# A minibinder against the helices and loops of VacJ

The binder covers a patch of VacJ, from Pseudomonadota, where helices meet several loops. Acidic side chains are scattered across this surface, among a tryptophan, a histidine and some aliphatic residues, and a loop near the C-terminal end of the sequence extends the site. The binder has 92 residues and presents its second helix, its strands and their connecting loops.

The target sequence, possibly a single domain of the protein: MPSENPCSDGIPFCRNGQSETTDWAIISFLRIPRDSKGKTMYEVNRSVFVLIPLEPFWNWLQTLPGNHLDGLTLEDIQADANSYLVRPCETADEVWDEIEARFEDIFAAELADWCEDEREWPALDADIFNEWFDIQLSTVITDLEHEPLAREAFQPINLN

The starting binder: SATPAEKIRRALAEAMEAHEDDGGRPAVRVVRIGRHTVRIEVSERDGIRRAVVTVEAPDGRTRSFSLRDRADAPVLVAFVLMLTEQALAALA

Predicted complex (target, then binder):
């Protein structure tokens, strides 16, 4: 007959913290499913790529009139590069297909961050895009936050 | 006397600091650059901080741009300075 007072047993009653250590480990293990904020991870219905500017982009920035790049380096621009979400893809090739379908808009968005005068822009050609940027991509995104993703609309080129 | 870039940089920094100090409420700073005004508003929605900059000419023409939150504040400052000076030139 297990006593309803398990602490009276030889193991359950440990005055030197042995019972506390054992109880702590068991309690922590048993409480795993209760924390709605810390335990659940979500997959989202998106794939992602990061558009990393390369030396030709950096050189272009330095040609702009009135630039304020003092104290910045190419590495500074690369360290916080923009991420773009696309439809869920199963392969890297599918992510590349999405990039190729939209590269003019992506390229323009990157250029507009620094200069909205399109006369200063390179031609929005695929060859230039591929030379000016590197791509790092992932087909699967894991969301660690409980709150669903939120979106806010913006127009990267339109000032009005 | 501070340069236009110094005024803009300070106004942006003050708006960002005020936004943080007020618990994420919108914060606005306005500076005069010559006959133009530059309004910088820092606000947050759904955890995303933005800086909205509006340049207004004395004749009422305006240009605005919105910059997304960036982890690297020096890059954000460079964006604001370059785009604001372009807007000032366009509205000259």

Every structure and effect on binding here is a computed estimate, plausible but never measured. Each design is made from the best one so far, called the parent, and is compared with it.

## The C-terminal loop and the Asp80 patch

The first design changes binder aspartate 46 to arginine. The aspartate sits in a loop and rests against target Ala150. This replacement is computed to be favorable, and the design becomes the parent. Arg46 keeps the Ala150 contact, hydrogen-bonds to the backbone of target Arg151 and forms a salt bridge with Glu152. Binder Ile48 now meets Arg151 and Glu152, while binder Arg50 trades its bridge to Glu152 for a hydrogen bond to the backbone of target Ala153. A long cation probably suits the neighborhood of Glu152 better than a short acid does.

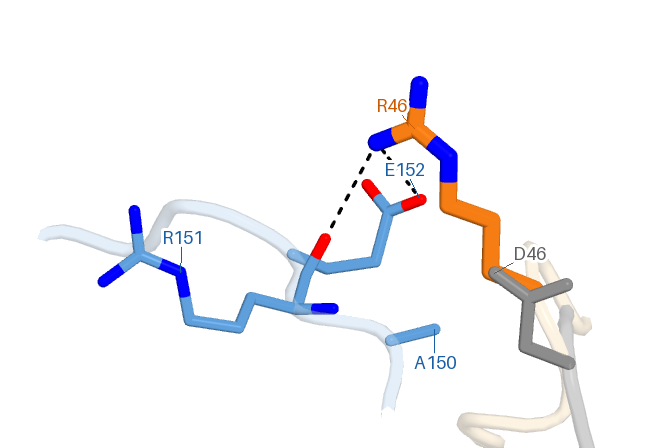
Aspartate 46 to arginine, with the old side chain in gray, the new one in orange, and target Ala150, Arg151 and Glu152 in blue. The close-ups each come from a single predicted structure, whose polar contacts are dashed; the text counts only contacts that most of the models share.

In another binder loop, arginine 70 goes to histidine. The arginine pairs with target Asp80 and hydrogen-bonds to its backbone and to Asn82. The change is computed to be unfavorable. His70 only grazes Asn82, and presumably lacks both the reach and the charge to hold Asp80.

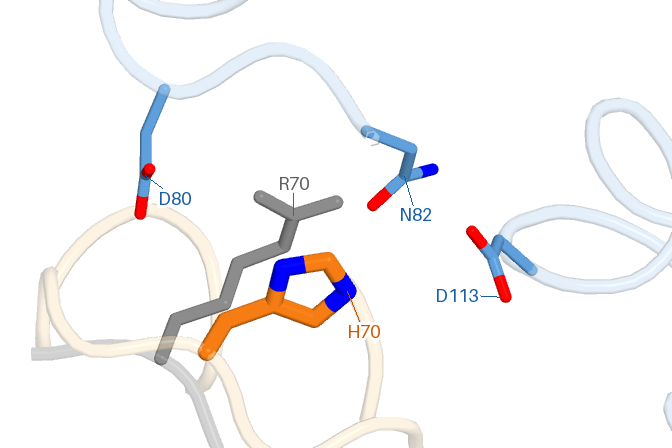
Arginine 70 to histidine, near target Asp80, Asn82 and Asp113.

Changing arginine 45 to lysine, on the binder's second strand, alters a residue that lies along target Glu152 and forms a salt bridge with it. The result is computed to be about neutral, so the parent stays. Lysine makes the same contacts, which suggests that either cation serves.

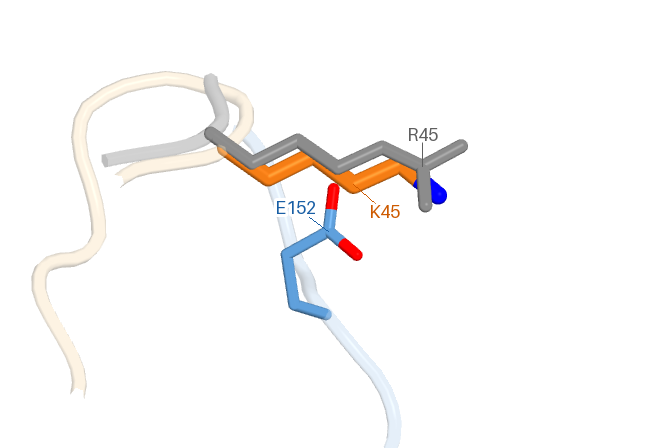
Arginine 45 to lysine, beside target Glu152.

## Around His68 and Glu116

On the binder's second helix, leucine 81 goes to glutamate. The leucine leans on target His68. This design is computed to be strongly unfavorable. Glu81 still touches His68, but the binder shifts, and its Arg46, Ile48 and Arg50 all lose interactions with the C-terminal loop. A carboxylate may be costly to desolvate here, particularly against so acidic a target.

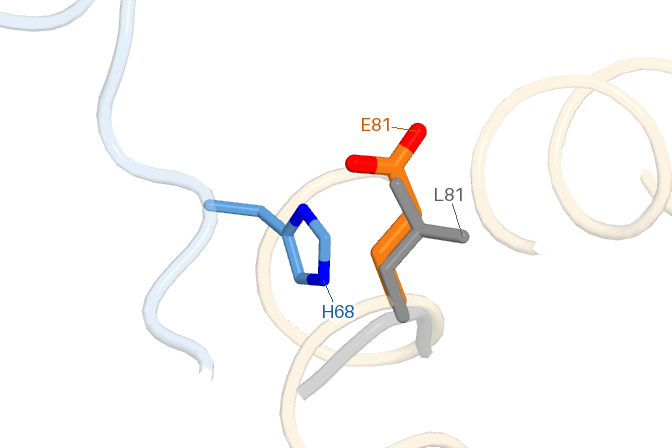
Leucine 81 to glutamate, beside target His68.

The next design combines arginine 63 to glutamate, aspartate 72 to phenylalanine and leucine 81 to glutamate. In the parent, Arg63 on the fourth strand pairs with target Glu116, loop residue Asp72 has no lasting partner, and Leu81 meets His68. Together they are computed to be strongly unfavorable, and the binder can no longer be placed reliably. Glu81 is already damaging alone, so this says little about Phe72.

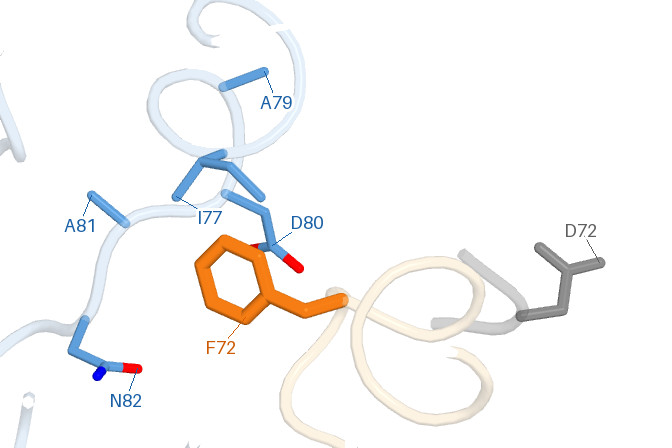
Aspartate 72 to phenylalanine, with the variant laid onto the parent's pose near target Ile77, Asp80 and Asn82.

## The strands and the acidic surface

Isoleucine 48 to arginine changes a third-strand residue that nestles against target Arg151 and Glu152. The replacement is computed to be highly unfavorable. Arg48 finds no stable partner, and binder Arg50 loses its bond to Ala153, although binder Val75 gains contact with target Asp76. Nonpolar packing seems to matter more here than a charge complementary to Glu152.

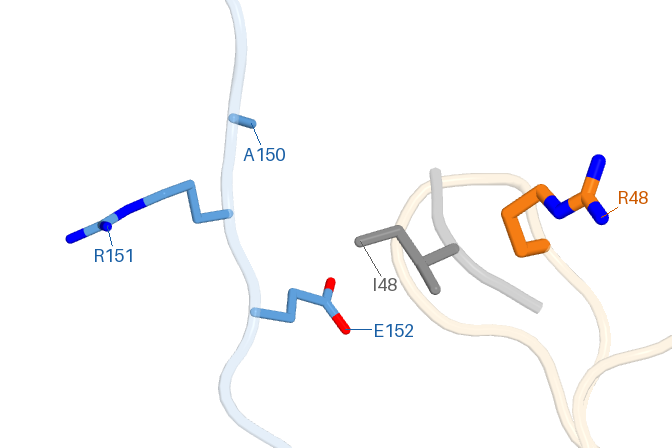
Isoleucine 48 to arginine, with target Ala150, Arg151 and Glu152.

Arginine 63 to glutamate now comes alone, replacing the binder's salt-bridge partner for target Glu116. It is computed to be strongly unfavorable, with no dependable binding orientation. Repulsion between the two glutamates is the likely cause, and it may also have contributed in the earlier combination.

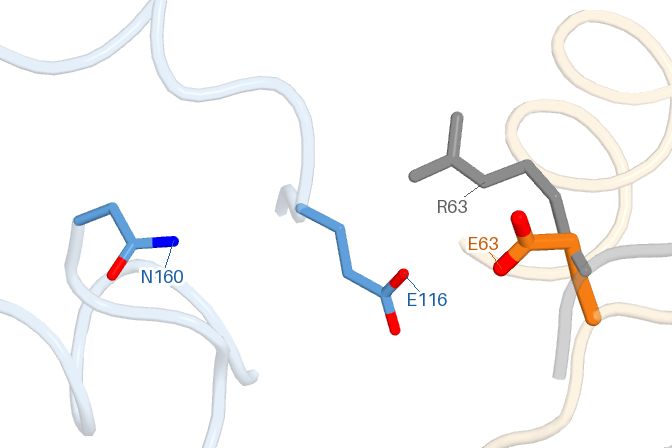
Arginine 63 to glutamate, with target Glu116 and Asn160.

Back on the third strand, arginine 50 goes to tyrosine. The parent's arginine hydrogen-bonds to the backbone of target Ala153. The effect is computed to be unfavorable. Tyr50 lies against Glu152, but binder Ile48 leaves Arg151, and binder Arg68 loses target Asp113 and Phe154. The rigid ring may fit poorly among these neighbors, besides failing to replace the backbone bond.

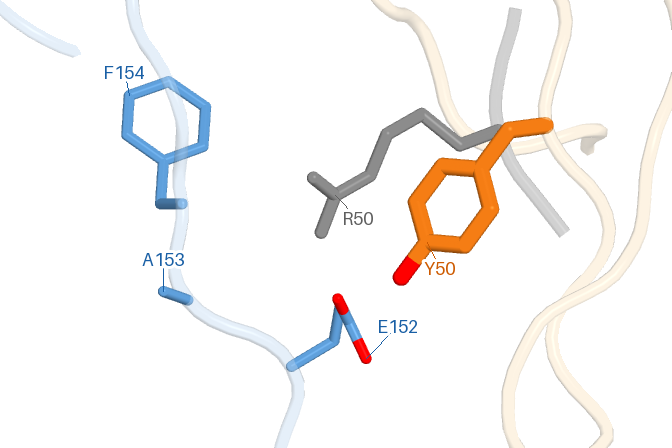
Arginine 50 to tyrosine, with target Glu152, Ala153 and Phe154.

Isoleucine 48 to histidine returns to the side chain that rests on target Arg151 and Glu152. This is computed to be very unfavorable. Like arginine, histidine makes no persistent contact, and the bond from Arg50 to Ala153 disappears. Binder Asp72 also ends up near the like charge of target Asp76. Both polar substitutes point to a need for a hydrophobic side chain.

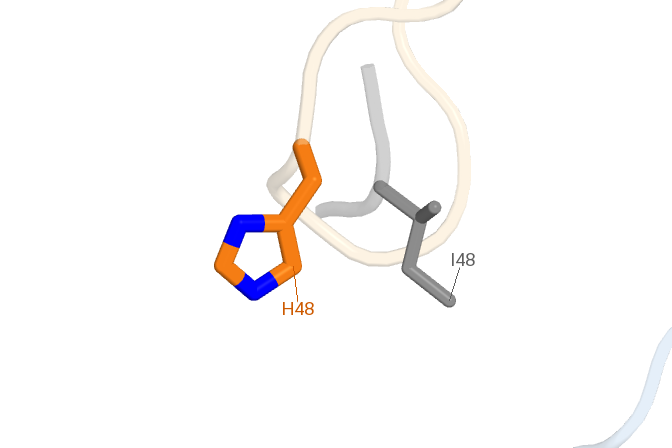
Isoleucine 48 to histidine, with the parent laid onto the new pose and no target residue near enough to draw.

Another design joins alanine 5 to glutamate, arginine 45 to leucine and arginine 50 to lysine. Ala5, on the first helix, only brushes target His68, while Arg45 pairs with Glu152 and Arg50 bonds to Ala153. The combination is computed to be unfavorable. Glu5 gains a hydrogen bond to His68, but Leu45 and Lys50 merely rest against Glu152. The lost polar interactions may outweigh the gain, though no single replacement can be blamed.

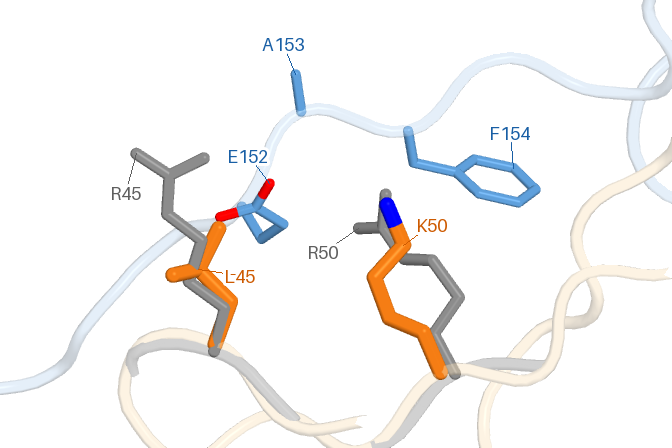
Arginine 50 to lysine and arginine 45 to leucine, with target Glu152, Ala153 and Phe154.

## Around Asp113, Trp114 and Phe154

Arginine 70 to glutamine comes together with phenylalanine 79 to tyrosine and glutamine 86 to glutamate. Arg70 holds target Asp80 and Asn82. On the second helix, Phe79 covers target Asp113 and Trp114, and Gln86 touches Cys115 and hydrogen-bonds to the backbone of Trp114 and Glu116. The set is computed to be strongly unfavorable, and no trustworthy complex emerges. Removing a cation and adding an anion probably suits this surface badly, but the individual effects cannot be separated.

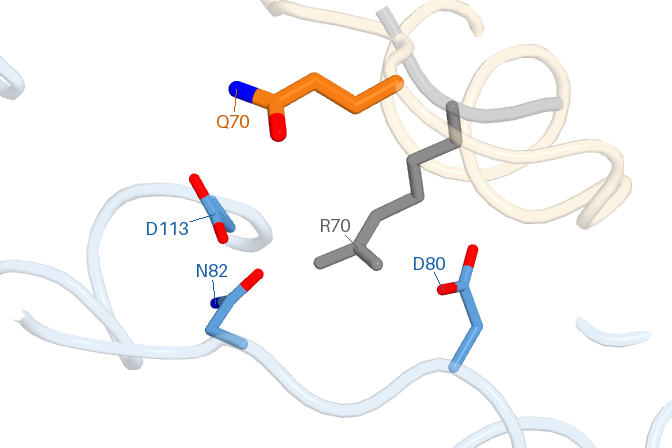
Arginine 70 to glutamine, with the variant laid onto the parent's pose beside target Asp80, Asn82 and Asp113.

With arginine 50 to valine, the binder residue that bonds to the Ala153 backbone changes again. The outcome is computed to be unfavorable. Valine makes no steady contact with the target. None of tyrosine, lysine or valine reproduces the backbone bond, so arginine's reach and hydrogen-bonding head seem to be what counts.

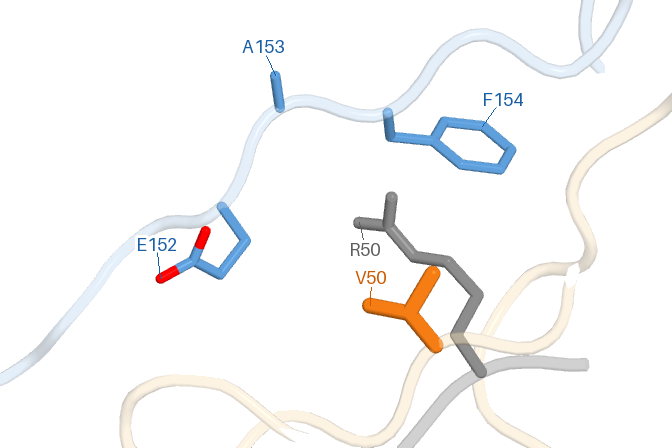
Arginine 50 to valine, with target Glu152, Ala153 and Phe154.

On the fourth strand, arginine 68 goes to asparagine. The arginine forms a salt bridge with target Asp113 and lies against Phe154. This design is computed to be highly unfavorable, and its placement on the target becomes uncertain. A short, neutral amide presumably supplies neither interaction.

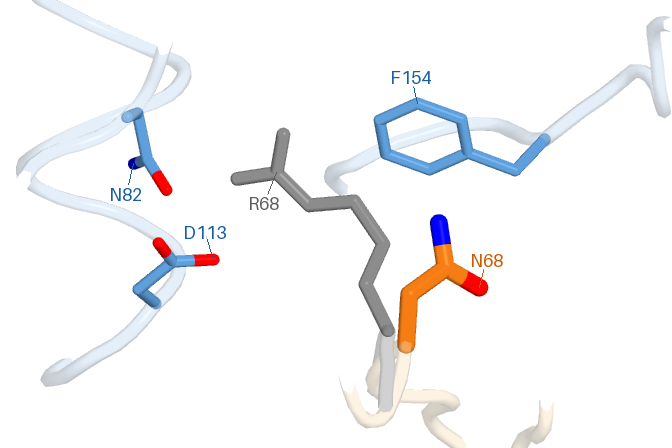
Arginine 68 to asparagine, with the variant laid onto the parent's pose near target Asn82, Asp113 and Phe154.

Phenylalanine 79 to lysine replaces the second-helix ring that covers target Asp113 and Trp114. The change is computed to be strongly favorable, and this design becomes the parent. Lys79 keeps both contacts and adds a salt bridge to Asp113. Its methylene chain probably stands in for the ring while its amine answers the acid. The gain comes even though binder Arg70 loses its hydrogen bonds to Asp80 and Asn82, and binder Asp69 now lies close to Asp113.

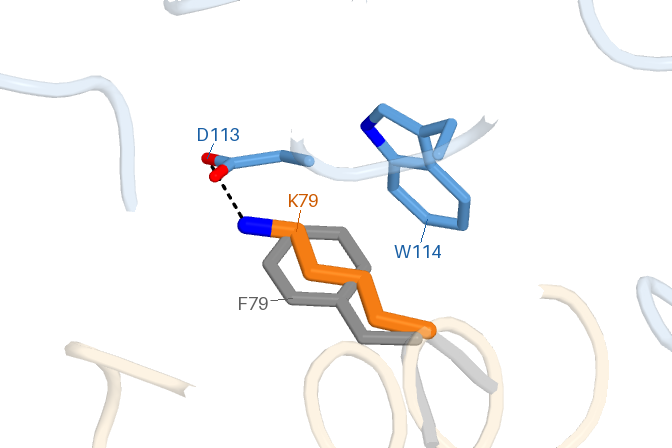
Phenylalanine 79 to lysine, with target Asp113 and Trp114.

The following design changes methionine 16 to arginine on the first helix, leucine 67 to lysine on the fourth strand, and alanine 73 to asparagine in a loop. None of the old residues touches the target consistently. Together they are computed to be favorable, and all are carried forward. Lys67 forms a salt bridge with target Asp113 and bonds to its backbone, Asn73 hydrogen-bonds to target Asp80, and Arg16 has no steady partner.

Elsewhere, binder Arg70 and Val75 gain contacts with Asp80, and binder Pro74 meets target Leu72. Binder Arg68 gives up its bridge to Asp113, and Ile48 and Arg50 lose some hold on the C-terminal loop. The new polar contacts plausibly explain the improvement, but the credit belongs to the set.

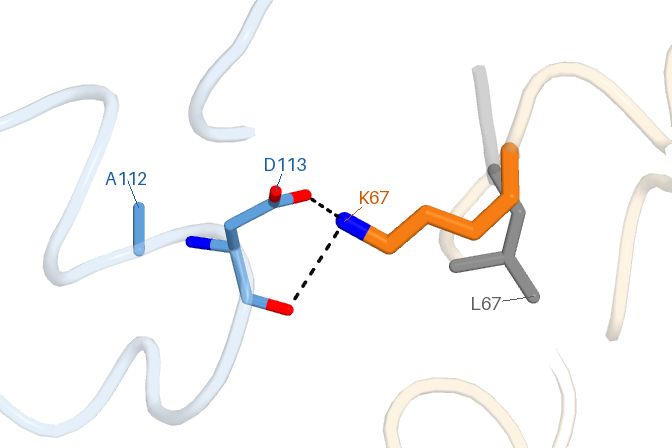
Leucine 67 to lysine, with target Ala112 and Asp113.

## The loop at Glu152

Arginine 46 to tryptophan changes the binder residue that touches target Ala150, bonds to the Arg151 backbone and pairs with Glu152. The replacement is computed to be unfavorable, and the parent stands. Trp46 lies against the same residues without the hydrogen bond or salt bridge, and binder Arg45, Ile48 and Arg50 each lose packing. Taken with the original aspartate, this suggests that the position needs positive charge as well as reach.

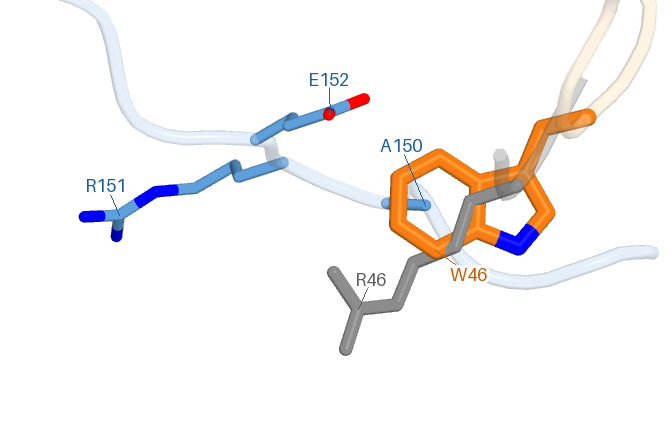
Arginine 46 to tryptophan, with target Ala150, Arg151 and Glu152.

## The whole interface

The best design carries aspartate 46 to arginine, phenylalanine 79 to lysine, methionine 16 to arginine, leucine 67 to lysine and alanine 73 to asparagine. Relative to the start it is computed to be strongly favorable, and its interface is predicted with confidence.

Its sequence: SATPAEKIRRALAEAREAHEDDGGRPAVRVVRIGRHTVRIEVSERRGIRRAVVTVEAPDGRTRSFSKRDRADNPVLVAKVLMLTEQALAALA

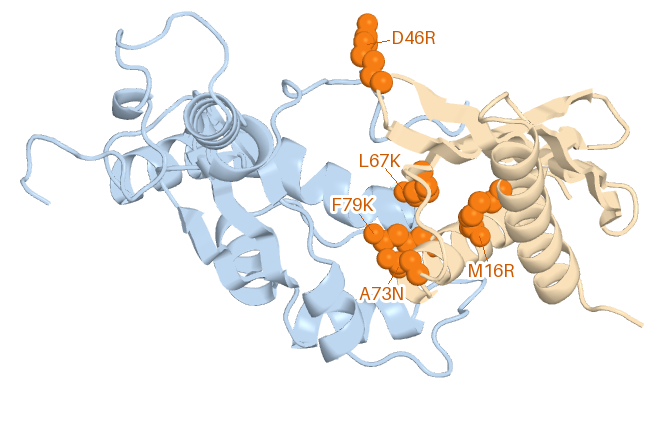
The whole final complex, with the target in pale blue, the binder in pale orange and the side chains that differ from the start as orange spheres.

The predictions favor long cations placed at the target's acids. Glu152 takes binder Arg46 and either arginine or lysine at position 45. Asp113 takes Lys79, the largest predicted gain from a single replacement, and Asp80 takes Arg70. Lys67 and Asn73 add polar contacts at Asp113 and Asp80, though they are tested only as part of a group. The arginines at binder positions 50, 63 and 68 also look worth keeping, with the caution that their earlier polar contacts do not persist in the best design.

The modelled interface also needs nonpolar packing, with binder Ile48 on the C-terminal loop and Leu81 on target His68. Binder Val75, Ala78, Met82 and Leu83 gather around target Trp114, and Gln86 bonds to its backbone, although none of these is tested alone. The predictions argue against acids at binder positions 63 and 81, against shorter or aromatic substitutes for the interface arginines, and against polar residues at position 48, even a positively charged one.